# Side-chain swaps in a nanobody against a response regulator receiver domain

The target is a response regulator receiver domain protein from Bacteriovoracales.

Target sequence: MEKTDLKIMIVDDSEMARTSTKDILEQEGYEVVATVGNAQEALKLSFELNPNLFIIDVVMPQVSGLELAESIVNNFMDAKVIMMSSLDIETVCIDSISTGAQDFLVKPFKKEDLLKSVEKMMHDMIQEQAS

Starting nanobody, numbered sequentially along the chain: EVQLVESGGRLVRTGGSLRLSCAASGRTDSILNMGWFRQAPGKEREVVAAIFSDNGPTWHADFVKGRFTISRDNAKNTVYLQMNSLKPEDTAVYYCAANVKGPIGFSYMYWGQGTQVTVSS

The predicted pose of the binder on its target:
């Protein structure tokens, strides 16, 4: 599996956060197929673009990132979800894992932590296919 | 392989109703999500509605807000588009589409051949 085999969508209501995360990933050779600010656009573009990796902010207006992550996990059997939050509390981490997200990043995160999480998602996809 | 067969497109009057059906066959266990696109003459194809699983969320375009409803019968591997309060602007070929699981986190979109919907004054 190559880096360009990932189709990454970033879901975050902060334009600064979307741009920063996209820039880190693109500098490392990953493809970001969409950045969206809300859950409804995320659902539309998920159907149109078939992302296989989602990076989702927990706190968003109108619809929480946890609700979106649960929808994606239940509806995209091979898609991976990384949650992000500026809230580093046990409850937020537990809720993220309970929705089926495969990893969780506390903002602000280091470039290396983001990339390590993405590489873990690629590794897990390869192992799940082999099973 | 997955095959998608649309049905139900016809001529209806403004304000009328119509239900489109899309039956999926083949490797239906590998279908991740399904939805509808439409293409009017001289315009680009646009997404109308999508449904993401048996119990999953639905999405509808703003231009069909409150008028169209997507639904799915998983026992029959069939997706429906209920179209109410039809307008001449809804005149288009309607295409069923499905994203199907591929290898190593890939998925592929399969398309039906389309069904013509014409809304007259």
């Amino acid at each position: 599996m190559e880096k360009t085999d990932l189709k990454i969508m970033i879901v975050d209501d902060s334009e600064m956060a979307r741009t920063s995360t996209k820039d880190i990933l693109e500098q490392e050779g990953y493809e970001v197929v969409a950045t969206v600010g809300n859950a409804q656009e995320a659902l539309k573009l998920s159907f149109e673009l078939n992302p296989n990796l989602f990076i989702i902010d927990v706190v968003m207006p109108q619809v929480s990132g946890l609700e979106l992550a649960e929808s994606i996990v239940n509806n995209f059997m091979d898609a991976k979800v990384i949650m992000m939050s500026s809230l580093d509390i046990e409850t937020v981490c537990i809720d993220s894992i309970s929705t089926g997200a495969q990893d969780f990043l506390v903002k602000p995160f280091k470039k290396e932590d983001l990339l390590k999480s993405v590489e873990k998602m690629m590794h897990d996809m390869i192992q799940e296919q082999a099973s | 392989e997955v095959q998608l067969v649309e049905s139900g497109g016809r001529l209806v009057r403004t304000g009328g109703s119509l239900r489109l059906s899309c039956a999926a066959s083949g490797r239906t266990d590998s279908i991740l999500n399904m939805g509808w696109f439409r293409q009017a003459p001289g315009k680009e194809r646009e997404v109308v509605a999508a449904i993401f699983s048996d119990n999953g969320p639905t999405w509808h375009a703003d231009f069909v807000k409150g008028r169209f409803t997507i639904s799915r019968d998983n026992a029959k591997n069939t997706v429906y588009l209920q179209m109410n309060s039809l307008k001449p602007e809804d005149t288009a070929v309607y295409y069923c589409a499905a994203n199907v699981k591929g290898p190593i986190g890939f998925s592929y979109m399969y398309w039906g051949q389309g069904t013509q919907v014409t809304v007259s004054s």

None of these binders has been made or tested, so all structures and outcomes are computed predictions.

## Step 1

Binder Asn33 in CDR1 grazes target Phe47 and Phe76, while Met109 in CDR3 rests against Phe47. What do N33W and M109N do together?

Result: The pair is predicted to stabilize the complex, and this variant becomes the parent, the design on which further swaps are made. Trp33 packs against target Phe47, and Asn109 hydrogen-bonds to that residue's backbone and to target Asn50. The pose shifts, bringing binder Trp59 onto Phe47 too. Either swap could account for the gain.

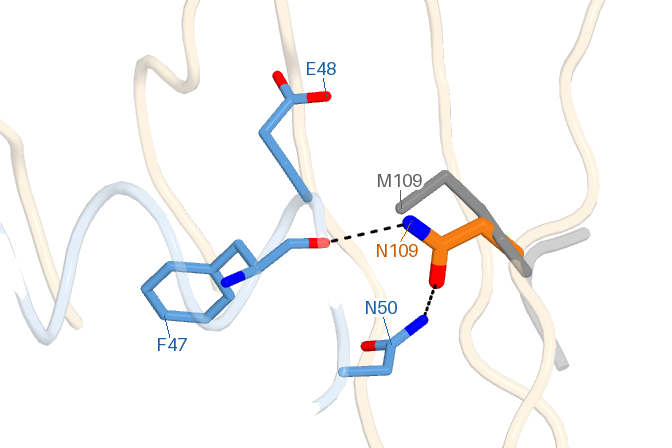
M109N beside target Phe47, Glu48 and Asn50, with the old side chain gray, the new one orange and target residues blue. These views use one predicted model apiece and draw its polar contacts as dashes; the text goes by what most predictions agree on, which may be fewer bonds.

## Step 2

Trp59 in CDR2 lies against target Phe47, and Pro103 in CDR3 just reaches target Gln129. How does the parent respond to W59S with P103S?

Result: This variant is predicted to bind far worse, and the parent stays. It cannot be placed reliably on the target, so there are no contacts to explain the loss or apportion it between the swaps.

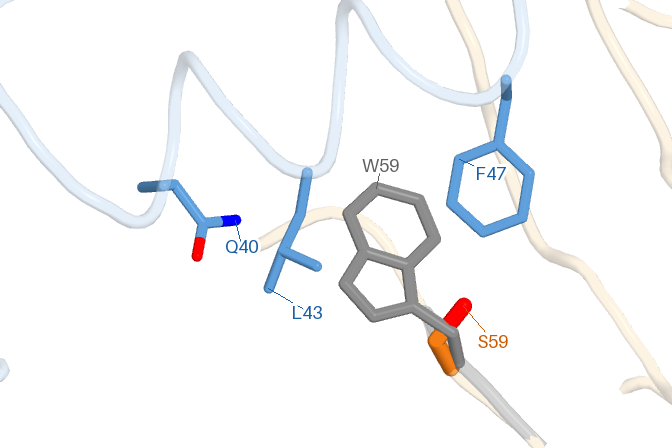
W59S laid onto the parent's pose, near target Gln40, Leu43 and Phe47.

## Step 3

In CDR3, Lys101 forms a salt bridge with target Asp78, and Phe106 leans on target Asp5. What follows from K101R and F106R?

Result: A much stronger binder is expected, and both swaps carry forward. Arg101 keeps the bridge to Asp78. Arg106 adds one to Asp5 and also packs against target Lys7, despite their like charges. The extra charge pair may help, but its effect cannot be separated from that of Arg101.

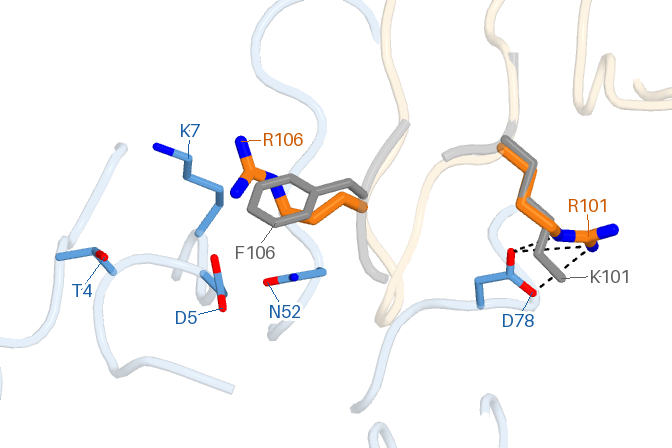
F106R and K101R with target Thr4, Asp5, Lys7, Asn52 and Asp78.

## Step 4

Ala50 in CDR2 sits against target Phe47, while Ser107 in CDR3 brushes target Asn50. What is the effect of A50V with S107E?

Result: The combination is predicted to be strongly deleterious and is dropped. No dependable pose emerges. Branched valine might crowd Phe47, or glutamate might be repelled by nearby target Asp78, but both explanations are conjecture.

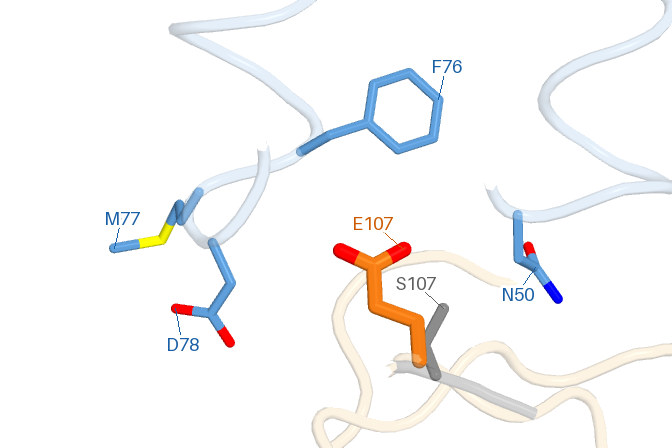
S107E near target Asn50, Phe76, Met77 and Asp78.

## Step 5

Pro57 in CDR2 has only glancing contact with target Asn75. Binder Arg106 bridges to target Asp5 and lies along Lys7. How do P57D and R106L fare?

Result: They are predicted to destabilize the complex greatly, so the parent stands. The binder shifts, leaving Asp57 faintly touching target Lys44, and Leu106 near target Glu70 and Thr99. The salt bridge from binder Arg45 to target Glu48 disappears, as do contacts with target Met77 and Gln40. This displacement probably underlies the loss, though the step cannot show which swap causes it.

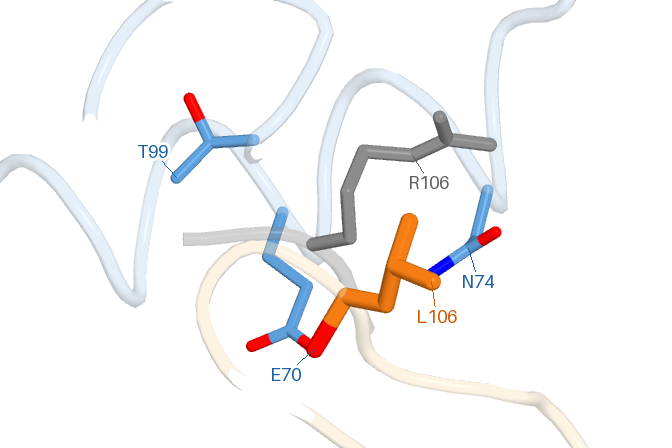
R106L with the parent laid onto the new pose, near target Glu70, Asn74 and Thr99.

## Step 6

Ile104 in CDR3 touches target Met1 and Met125, and its backbone hydrogen-bonds to target Asn52 and Gln129. What does I104Y change?

Result: The variant is predicted to bind more tightly and becomes the parent. Tyr104 retains those contacts and adds packing against target Ile126 and Gln129. Its broad ring likely covers more of this largely nonpolar patch than isoleucine can.

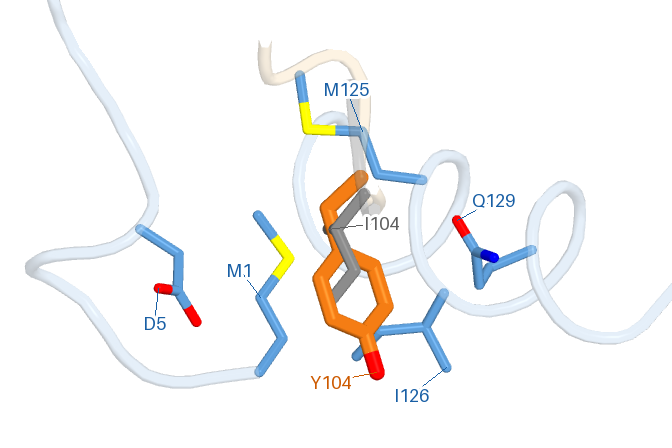
I104Y among target Met1, Asp5, Met125, Ile126 and Gln129.

## Step 7

The methyl group of binder Ala50 meets target Phe47. What happens when A50M lengthens this side chain?

Result: A far weaker binder is expected, and alanine stays. Met50 still touches Phe47, but binder Phe52 loses contact with target Phe47 and Phe76, and binder Arg106 no longer packs against target Asp5. The space seems to suit a small residue, with extra bulk disturbing its neighbors.

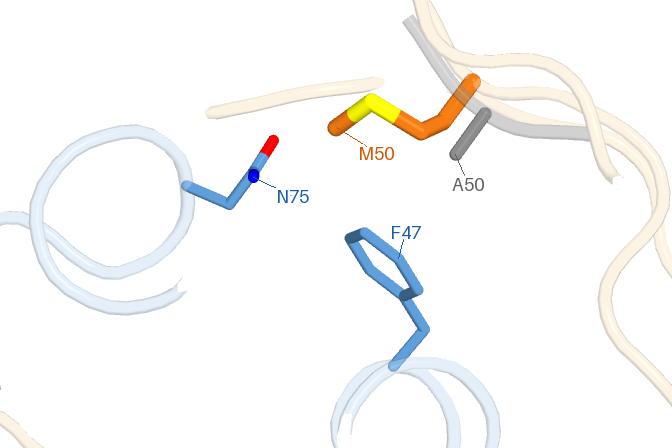
A50M beside target Phe47 and Asn75.

## Step 8

Binder Pro103 and Ser107 only skim target Gln129 and Asn50, respectively. What comes of P103A with S107R?

Result: The pair is predicted to be deleterious and is not kept. Ala103 remains marginal, while Arg107 packs against target Asn50 and Phe76 and hydrogen-bonds to the backbone of target Phe76 and Met77. These added contacts do not explain the loss.

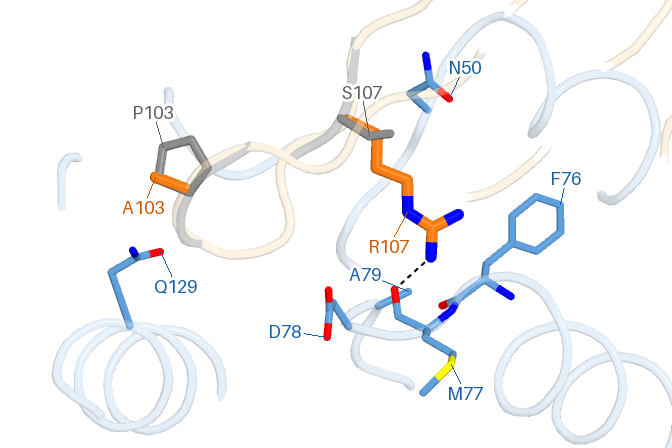
S107R and P103A with target Asn50, Phe76, Met77, Asp78 and Gln129.

## Step 9

Binder Tyr104 covers target Met1, Met125, Ile126 and Gln129. How does Y104H compare?

Result: With histidine, the design is predicted to bind more weakly, so tyrosine remains. His104 leaves that patch for target Asp5, and binder Arg106 loses its salt bridge there. A smaller, more polar ring probably matches the methionines and isoleucine less well.

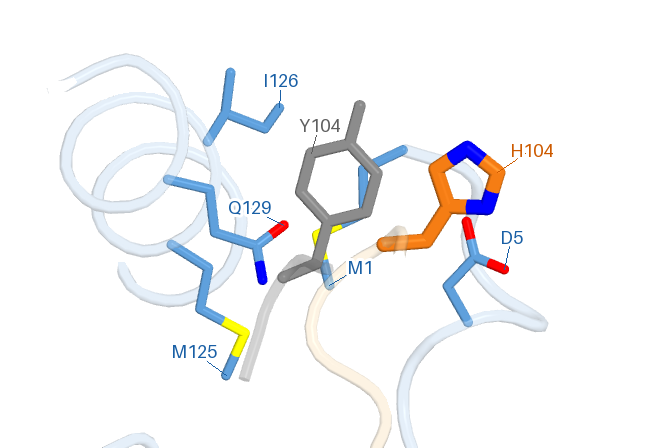
Y104H among target Met1, Asp5, Met125, Ile126 and Gln129.

## Step 10

Binder Pro103 hardly contacts target Gln129, while binder Arg106 pairs with target Asp5 close to Lys7. What do P103G and R106L do?

Result: Together they are predicted to be neutral, and the parent is retained. Gly103 stays peripheral, and Leu106 packs against Asp5 and Lys7 without a salt bridge. Losing attraction to Asp5 may be offset by losing repulsion from Lys7. This tolerance makes P57D the likelier cause of the loss in step 5.

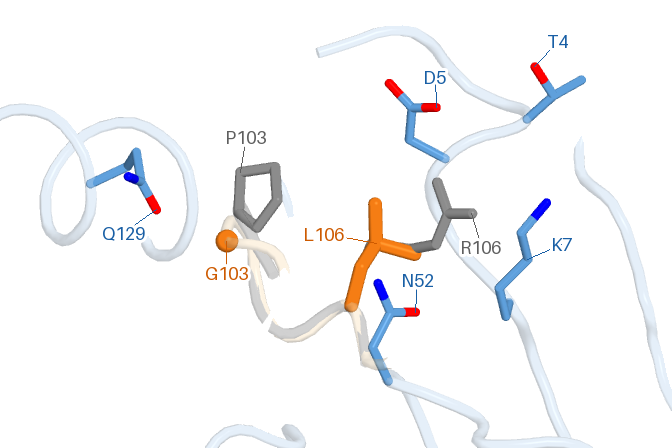
R106L and P103G with target Thr4, Asp5, Lys7, Asn52 and Gln129.

## Step 11

Binder Pro57 sits at the edge of contact with target Asn75. What is the outcome of P57N?

Result: The swap is predicted to be beneficial and joins the parent. Asn57 hydrogen-bonds to Asn75, and binder Asn55 gains bonds to Asn75 and the backbone of target Asn74. A neutral amide can both donate and accept hydrogen bonds, which may suit this polar patch better than proline or charged aspartate.

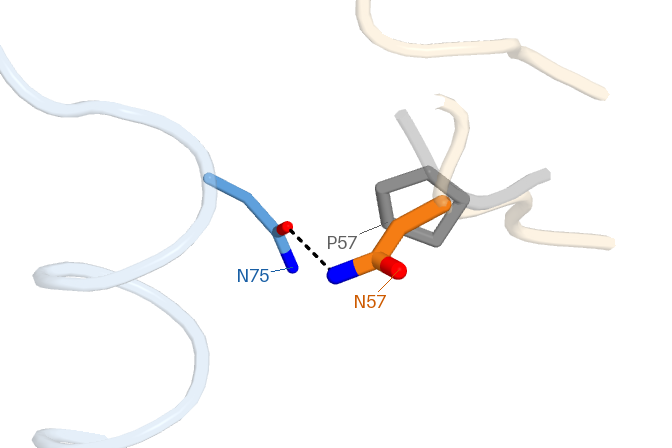
P57N beside target Asn75.

## Step 12

Binder Tyr104 still spans target Met1, Met125, Ile126 and Gln129. What happens when Y104F removes its hydroxyl?

Result: Predicted binding is about the same, and the parent keeps tyrosine. Phe104 loses Met125 but holds the other packing contacts and the backbone hydrogen bonds. The large hydrophobic ring therefore seems to matter more than the hydroxyl.

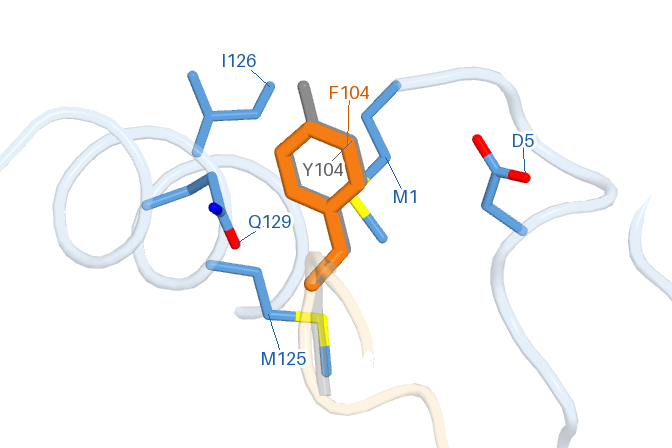
Y104F among target Met1, Asp5, Met125, Ile126 and Gln129.

## Step 13

Asp54 in CDR2 rests on target Met77. How does D54F affect the complex?

Result: It is predicted to be neutral and is not carried forward. Phe54 touches the same methionine and gains no other partner. The position may be too exposed for added hydrophobic surface to pay off.

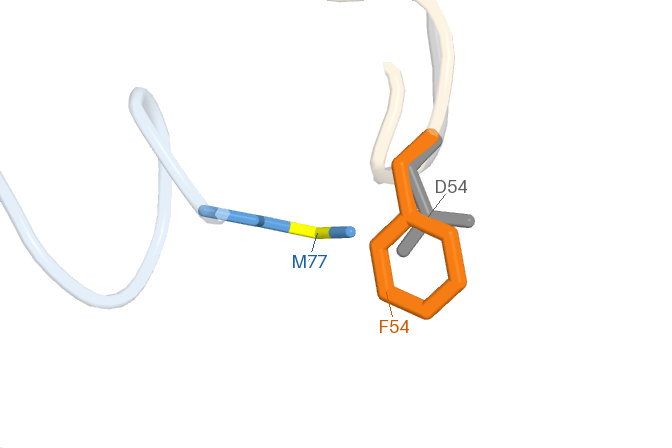
D54F beside target Met77.

## Step 14

Binder Trp59 now lies across target Leu43, Lys44 and Phe47. What does W59E do?

Result: The variant is expected to bind about as well as the parent, which stays. Glu59 retains only the Phe47 contact. Attraction to nearby Lys44 might compensate, although no salt bridge appears. Loss of the tryptophan ring alone thus seems insufficient to explain step 2.

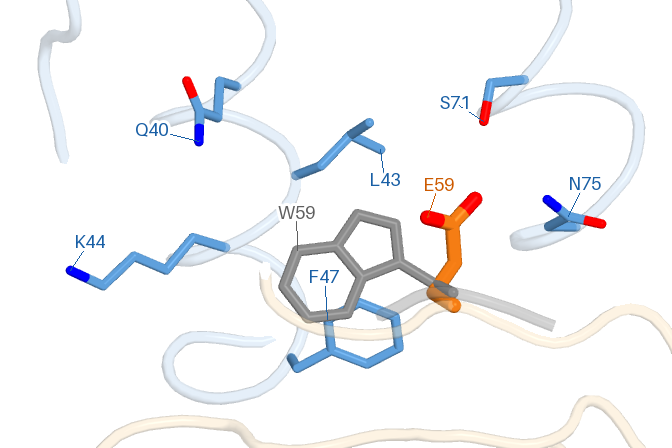
W59E with target Gln40, Leu43, Lys44, Phe47, Ser71 and Asn75.

## Step 15

Binder Arg106 contacts target Asp5 and Lys7, and binder Asn109 hydrogen-bonds to target Asn50 and the Phe47 backbone. What results from R106L with N109H?

Result: The predicted stability of the complex is essentially unchanged, and neither swap is kept. Leu106 again keeps the packing without the salt bridge. His109 preserves the hydrogen bonds and touches target Glu48. In the framework, Glu46 gains a bridge to target Lys44, and Val47 gains contacts with Glu48. Gains and losses may roughly cancel.

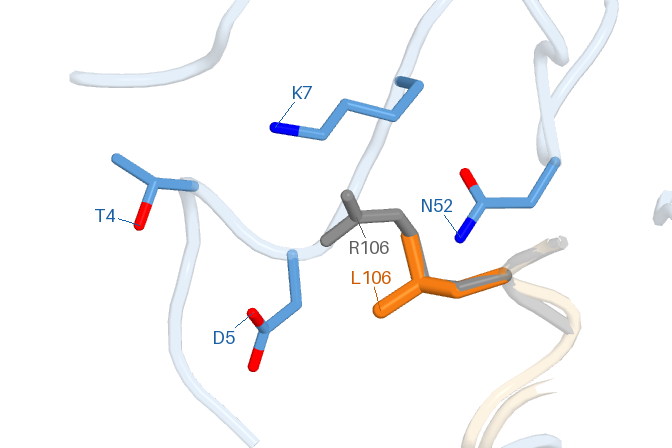
R106L near target Thr4, Asp5, Lys7 and Asn52.

## What the target wants from a binder

The best design overall comes from step 11. It carries N33W, P57N, K101R, I104Y, F106R and M109N, and is predicted to bind far better than the start, with a confidently modelled interface.

Final sequence: EVQLVESGGRLVRTGGSLRLSCAASGRTDSILWMGWFRQAPGKEREVVAAIFSDNGNTWHADFVKGRFTISRDNAKNTVYLQMNSLKPEDTAVYYCAANVRGPYGRSYNYWGQGTQVTVSS

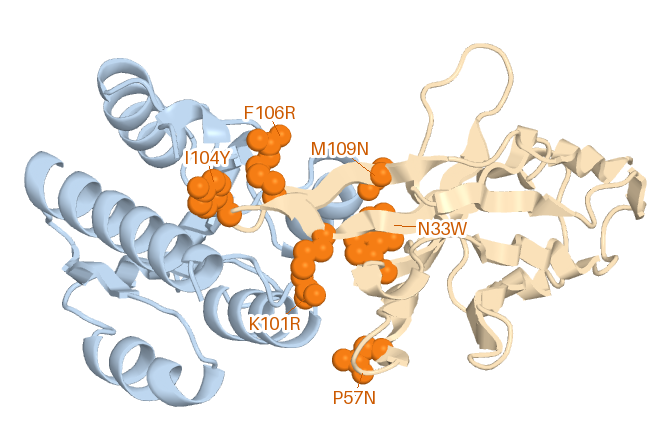
The final complex, with the target pale blue, the binder pale orange and side chains that differ from the start as orange spheres.

The predictions favor surrounding target Phe47 with binder Trp33, Phe37, Val47, Ala50, Phe52 and Trp59. Position 50 does best small, whereas 59 also accepts glutamate. At binder position 104, they favor tyrosine or phenylalanine against the patch around target Met1 and Ile126.

Polar contacts border these patches. In the favored design, binder Asn55 and Asn57 hydrogen-bond to target Asn75, and binder Asn99 and Asn109 to target Asn50. Binder Arg45 and Arg101 pair with target Glu48 and Asp78, respectively. Binder position 106, facing mixed charges, appears to accept arginine or leucine, and 54 takes aspartate or phenylalanine.

The predictions disfavor methionine at binder position 50, histidine at 104 and probably aspartate at 57. Valine at 50, charged residues at 107, and serine at 59 or 103 also warrant caution, although each appears only alongside another swap.